Student: The target is a lipocalin-like domain-containing protein from Opitutaceae: MNEFGRQLQGTWALVRAELGGQPMPPEAAARVEIQFDAQGGYCVRFAGEITDAGRFTLTACAEGCDSPLQIALWGEIGTNTQRKLPGIVQLRGDRLRLCLALEGDAAPSEFSSKAGTAHYLVTYRRGTH
The starting nanobody, numbered sequentially along its chain, is: QVQLVESGGGLVQPGGSLRLSCAASGFTFIWYAMNWYRQVPGQGLEWVTSISNTGRPTYADSVKGRFTVSRDNPKSTVSLQMNSLKPEDTGVYYCMARLLYSLTIKHWGQGTQVTVSS

Tutor: All structures and binding outcomes here are a model's predictions, not assay measurements.

Student: If we swap in L100R, does the binder hold the target any differently?

Tutor: Yes, it is predicted to hold on better, and becomes the template, the design we build on. In CDR3, the leucine has no stable contact, while arginine brushes target T79, N80 and L102. Its longer reach may help, though such light contact explains little.

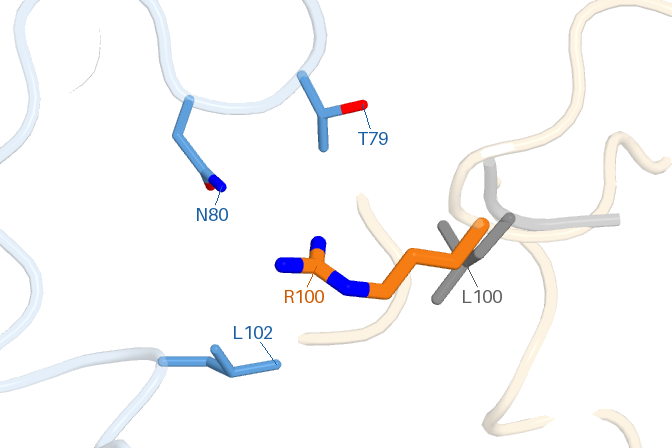
L100R near target T79, N80 and L102, with the old side chain gray, the new one orange and target residues blue. These views use one predicted model apiece and draw its polar contacts as dashes; a bond that most other predictions lack is treated as absent in the text.

Student: Is R56D an upgrade over the template?

Tutor: No, it's a predicted downgrade. This CDR2 arginine lies against target R83, positive beside positive, and aspartate turns that into a salt bridge. That sounds favorable, so the contacts don't explain the decline.

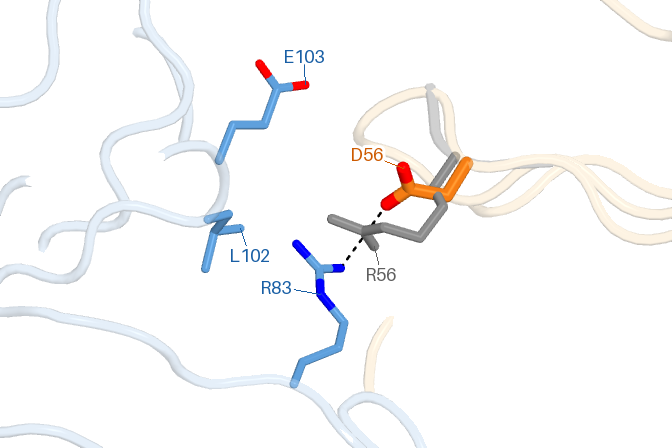
R56D with target R83, L102 and E103.

Student: I'm tempted to drop R56Y/Y101R. Would I miss a better binder?

Tutor: No, drop it; predicted binding falls sharply. In the template, binder R56 meets target R83, while Y101 in CDR3 rests against target V44, F46 and Y120, its backbone hydrogen-bonding to target T51. The candidate has no reliable placement. Arginine may suit that greasy patch poorly, but either mutation could be responsible.

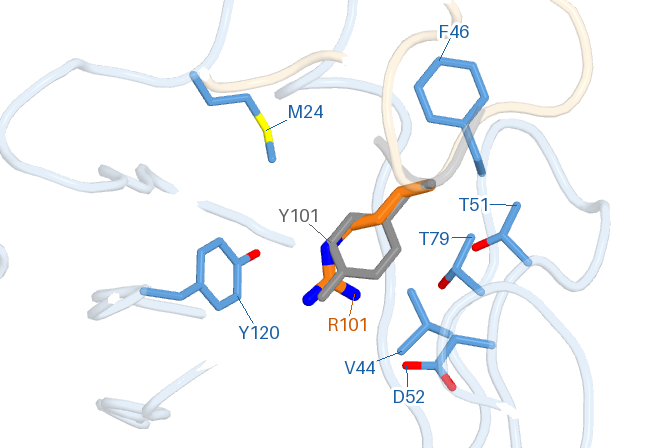
Y101R with target V44, F46, T51 and Y120.

Student: Is L103T an upgrade or a downgrade?

Tutor: A predicted upgrade, so it joins the template. This CDR3 leucine only leans on target E49; threonine hydrogen-bonds to it and also touches target T51. A hydroxyl plausibly suits that polar spot better. Binder R56 also gains a salt bridge to target E103, and binder R100 a hydrogen bond to target N80.

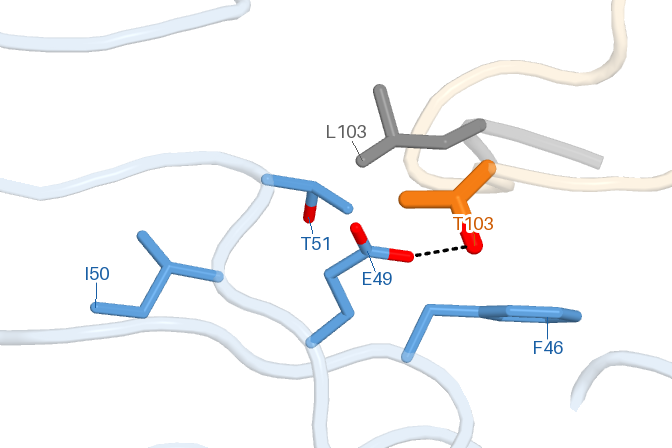
L103T with target E49 and T51.

Student: If we swap in S52T/S102P, does the hold change?

Tutor: Yes, the modelled hold improves, and both carry forward. In CDR2, position 52 goes from no lasting contact to a hydrogen bond with target E103. In CDR3, serine touches target F46, whereas proline nestles among target M24, V32, V44 and Y120, with a backbone hydrogen bond to target T51. Binder N53 also bonds to the backbone of target T117. This candidate alone can't divide the credit.

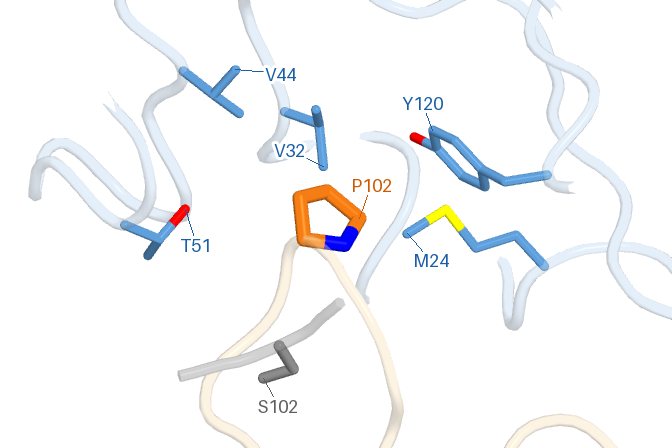
S102P with target M24, V32, V44, T51 and Y120, the old binder overlaid on the new pose.

Student: Does Y101W improve on the template?

Tutor: No, it's a predicted step down. The tyrosine now hydrogen-bonds to target D52 amid target L85, L100, L102 and Y120. Tryptophan retains a bond to D52, but binder P102 loses target V44 and binder R56 loses its salt bridge. The larger ring may displace its neighbors.

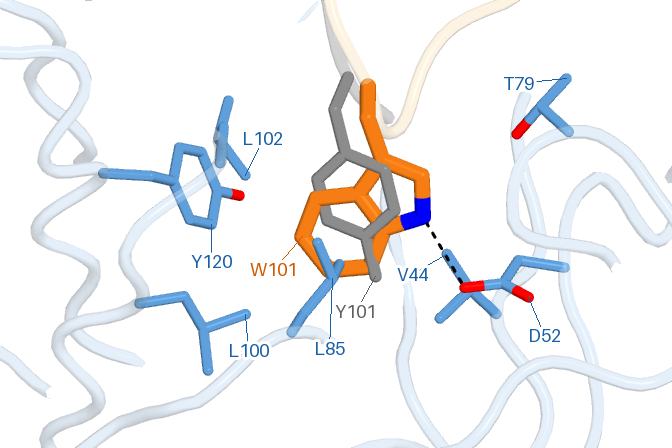
Y101W with target V44, D52, L85, L100 and Y120.

Student: Would skipping L99R mean missing a better binder?

Tutor: No, computed binding declines steeply. This CDR3 leucine rests on target P25, while arginine finds no stable partner. Binder W31 also loses P25 and its hydrogen bond to the backbone of target P23. Leucine may help support that nonpolar corner.

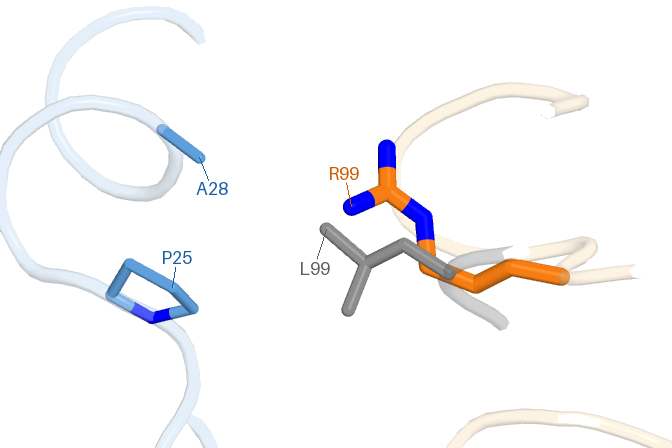
L99R with target P25 and A28.

Student: Which way does P102L go, up or down?

Tutor: Far down, in the prediction. Proline fits among target M24, V32, V44 and Y120, but with leucine the model cannot settle on a pose. Being hydrophobic is apparently not enough.

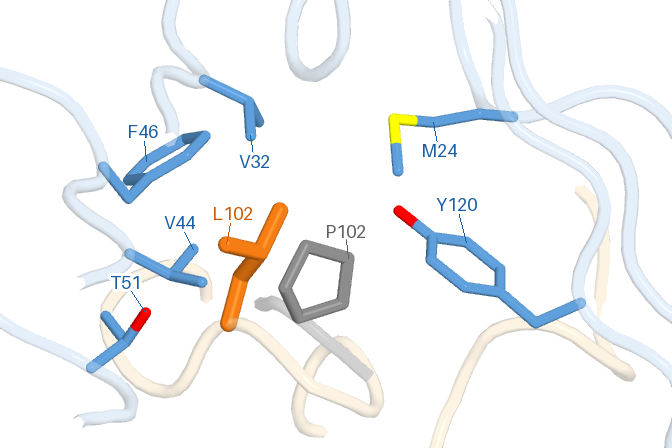
P102L with target M24, V32, V44 and Y120.

Student: With P102I swapped in, does the binder hold differently?

Tutor: Yes, it is expected to lose hold. Isoleucine touches target V32 and F46, giving up M24, V44, Y120 and the backbone bond to T51. Proline's ring restricts the backbone, which may set the loop's shape for this site.

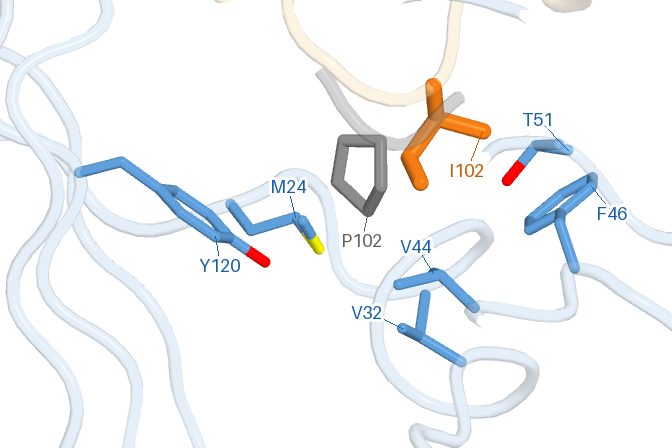
P102I with target M24, V32, F46 and T51.

Student: Is W31Y/R56K an upgrade?

Tutor: No, it's a large predicted downgrade. In CDR1, tryptophan lies along target E18, L19 and Q22 through P25, touches target Y120, and hydrogen-bonds to the Q22 and P23 backbones. The smaller tyrosine loses those bonds and Y120. Lysine meanwhile drops the salt bridge to target E103, so either loss could matter.

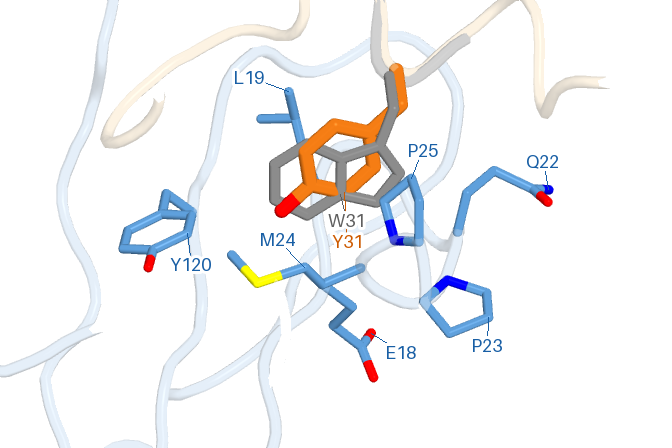
W31Y with target L19, Q22, P23 and Y120.

Student: Suppose I leave out T54R. Do I miss a better binder?

Tutor: No, it is predicted to bind much worse. This CDR2 threonine hydrogen-bonds to target E103 and sits against target T117 and A118. Arginine yields no trustworthy pose; perhaps it is too long for the space, despite the attractive charge nearby.

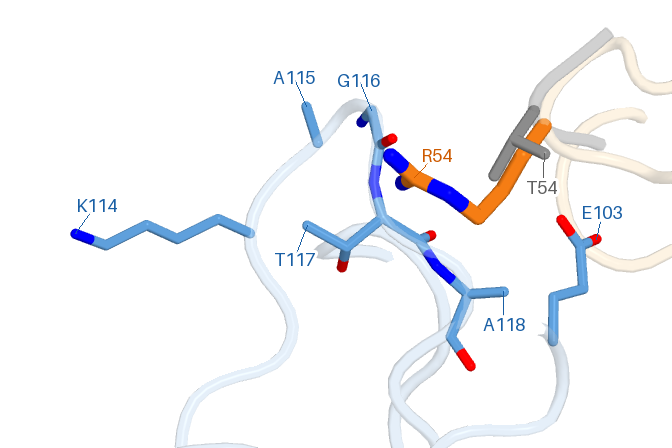
T54R with target E103, T117 and A118, the variant overlaid on the earlier pose.

Student: Is Y101G/P102S an upgrade or a downgrade?

Tutor: A predicted downgrade. Glycine gives up tyrosine's bond to target D52 and only grazes target F46, T51 and T79. Serine trades proline's pocket for F46. The binder shifts, and its T52 loses target E103, suggesting that these CDR3 residues together help position CDR2.

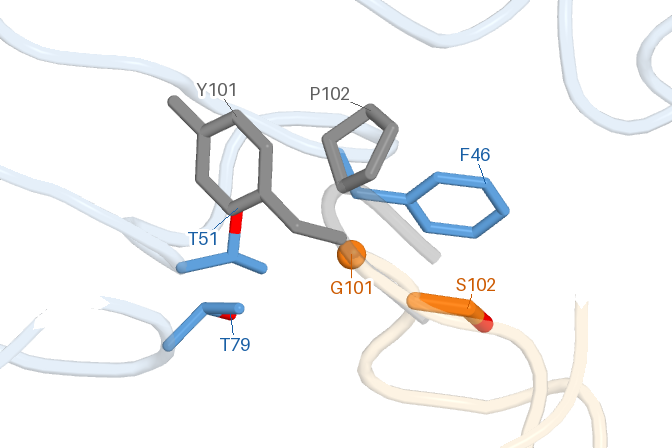
Y101G/P102S with target F46, T51 and T79, the old binder overlaid on the new pose.

Student: Does swapping in Y101F change the hold?

Tutor: Yes, the modelled hold weakens greatly. Phenylalanine keeps much of the packing but lacks the hydroxyl that bonds to target D52. That carboxylate probably needs a partner when a ring covers it.

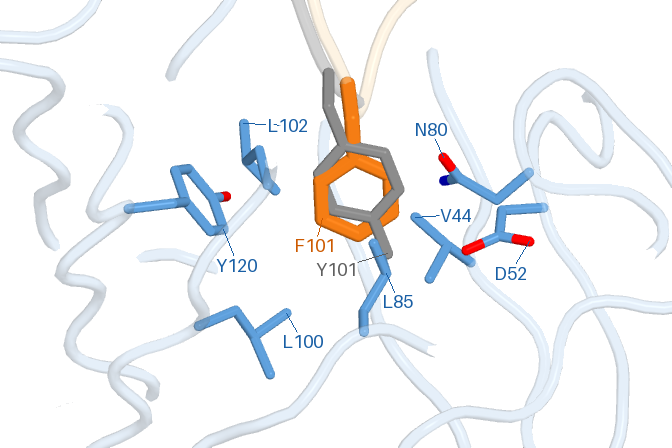
Y101F with target D52, L100, L102 and Y120.

Student: Is Y101K a step up from the template?

Tutor: No, it's a predicted step down. Lysine forms a salt bridge with target D52 but loses target L85 and L100. Tyrosine seems best at combining a polar partner with a fitting ring. The contacts don't fully explain why phenylalanine fares worse than even the glycine-containing candidate.

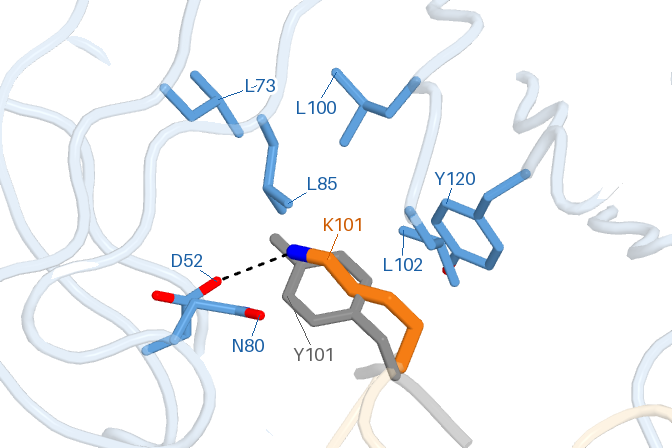
Y101K with target D52, L85, L100 and Y120.

Student: If I drop P102A, am I passing up a better binder?

Tutor: No, expected binding falls a long way. Alanine leaves proline's pocket and the bond to target T51, touching only target F46. The pose moves, and binder T52 loses target E103. Smaller and larger replacements both suffer, which suggests proline's particular shape matters.

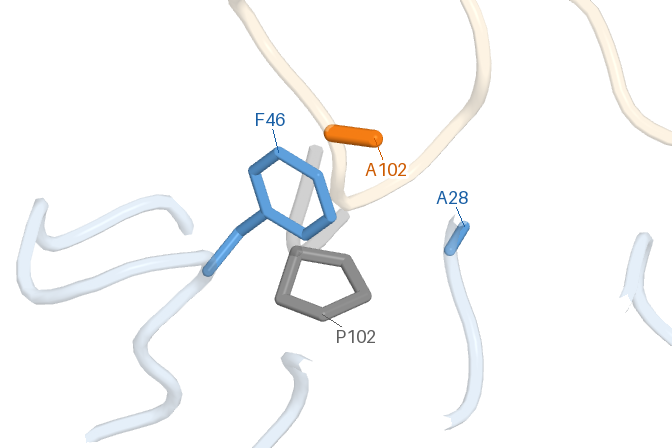
P102A with target A28 and F46, the old binder overlaid on the new pose.

Student: Is I30F/T52R an upgrade or a downgrade?

Tutor: A large predicted downgrade. In CDR1, phenylalanine adds target G20 to isoleucine's contact with target Q22. Arginine replaces threonine's hydrogen bond to target E103 with a salt bridge. Yet binder N53 and T54 both lose target T117. Extra bulk may unseat the loops, though neither mutation is isolated.

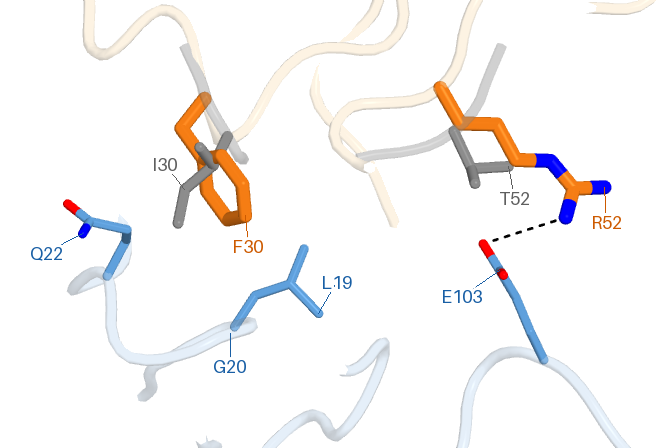
I30F/T52R with target G20, Q22 and E103.

Student: If we swap in N53T, does the binder hold any differently?

Tutor: Yes, it is predicted to hold better, and the mutation stays. This CDR2 position trades asparagine's bond to the backbone of target T117 for one from its own backbone to target E103. Binder T54 adds a backbone bond there too, and binder Y32 bonds to target E27. Threonine may shape the loop around E103.

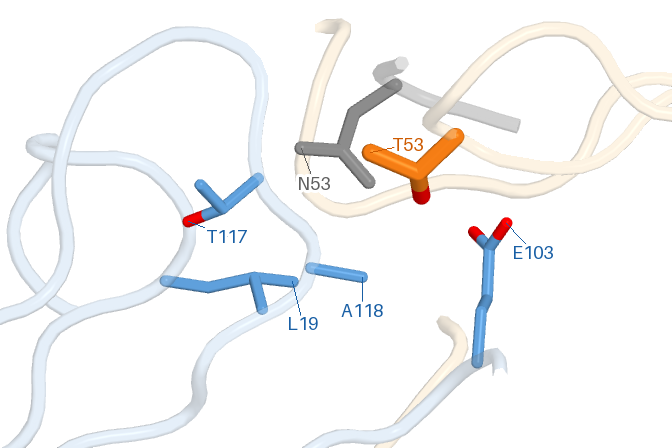
N53T with target E103, T117 and A118.

Student: Which design comes out best overall?

Tutor: The one carrying S52T/N53T/L100R/S102P/L103T, with a confidently modelled interface and far better predicted binding than the start: QVQLVESGGGLVQPGGSLRLSCAASGFTFIWYAMNWYRQVPGQGLEWVTSITTTGRPTYADSVKGRFTVSRDNPKSTVSLQMNSLKPEDTGVYYCMARLRYPTTIKHWGQGTQVTVSS

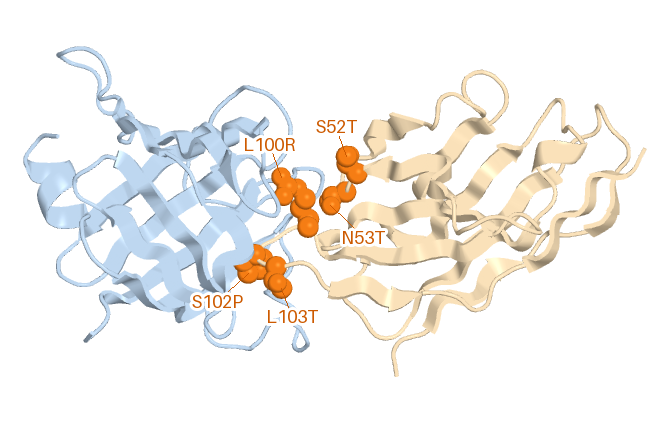
The final complex, with the target pale blue, the binder pale orange and side chains that differ from the start as orange spheres.

Student: So what does this target want from a binder?

Tutor: The predictions favor tryptophan at binder 31, spread over the target loop around P23, and compact threonines at binder 52 to 54, hydrogen-bonding to target E103. In CDR3, they favor arginine at 100 reaching target N80, tyrosine at 101 pairing with target D52, proline at 102 against target M24 and V32, and small, polar threonine at 103 beside target T51.

They disfavor replacing that tyrosine or proline, or putting arginine at binder 54 or 99. Avoid chasing salt bridges alone: the candidates introducing them at binder 52, 56 and 101 are all predicted to bind worse.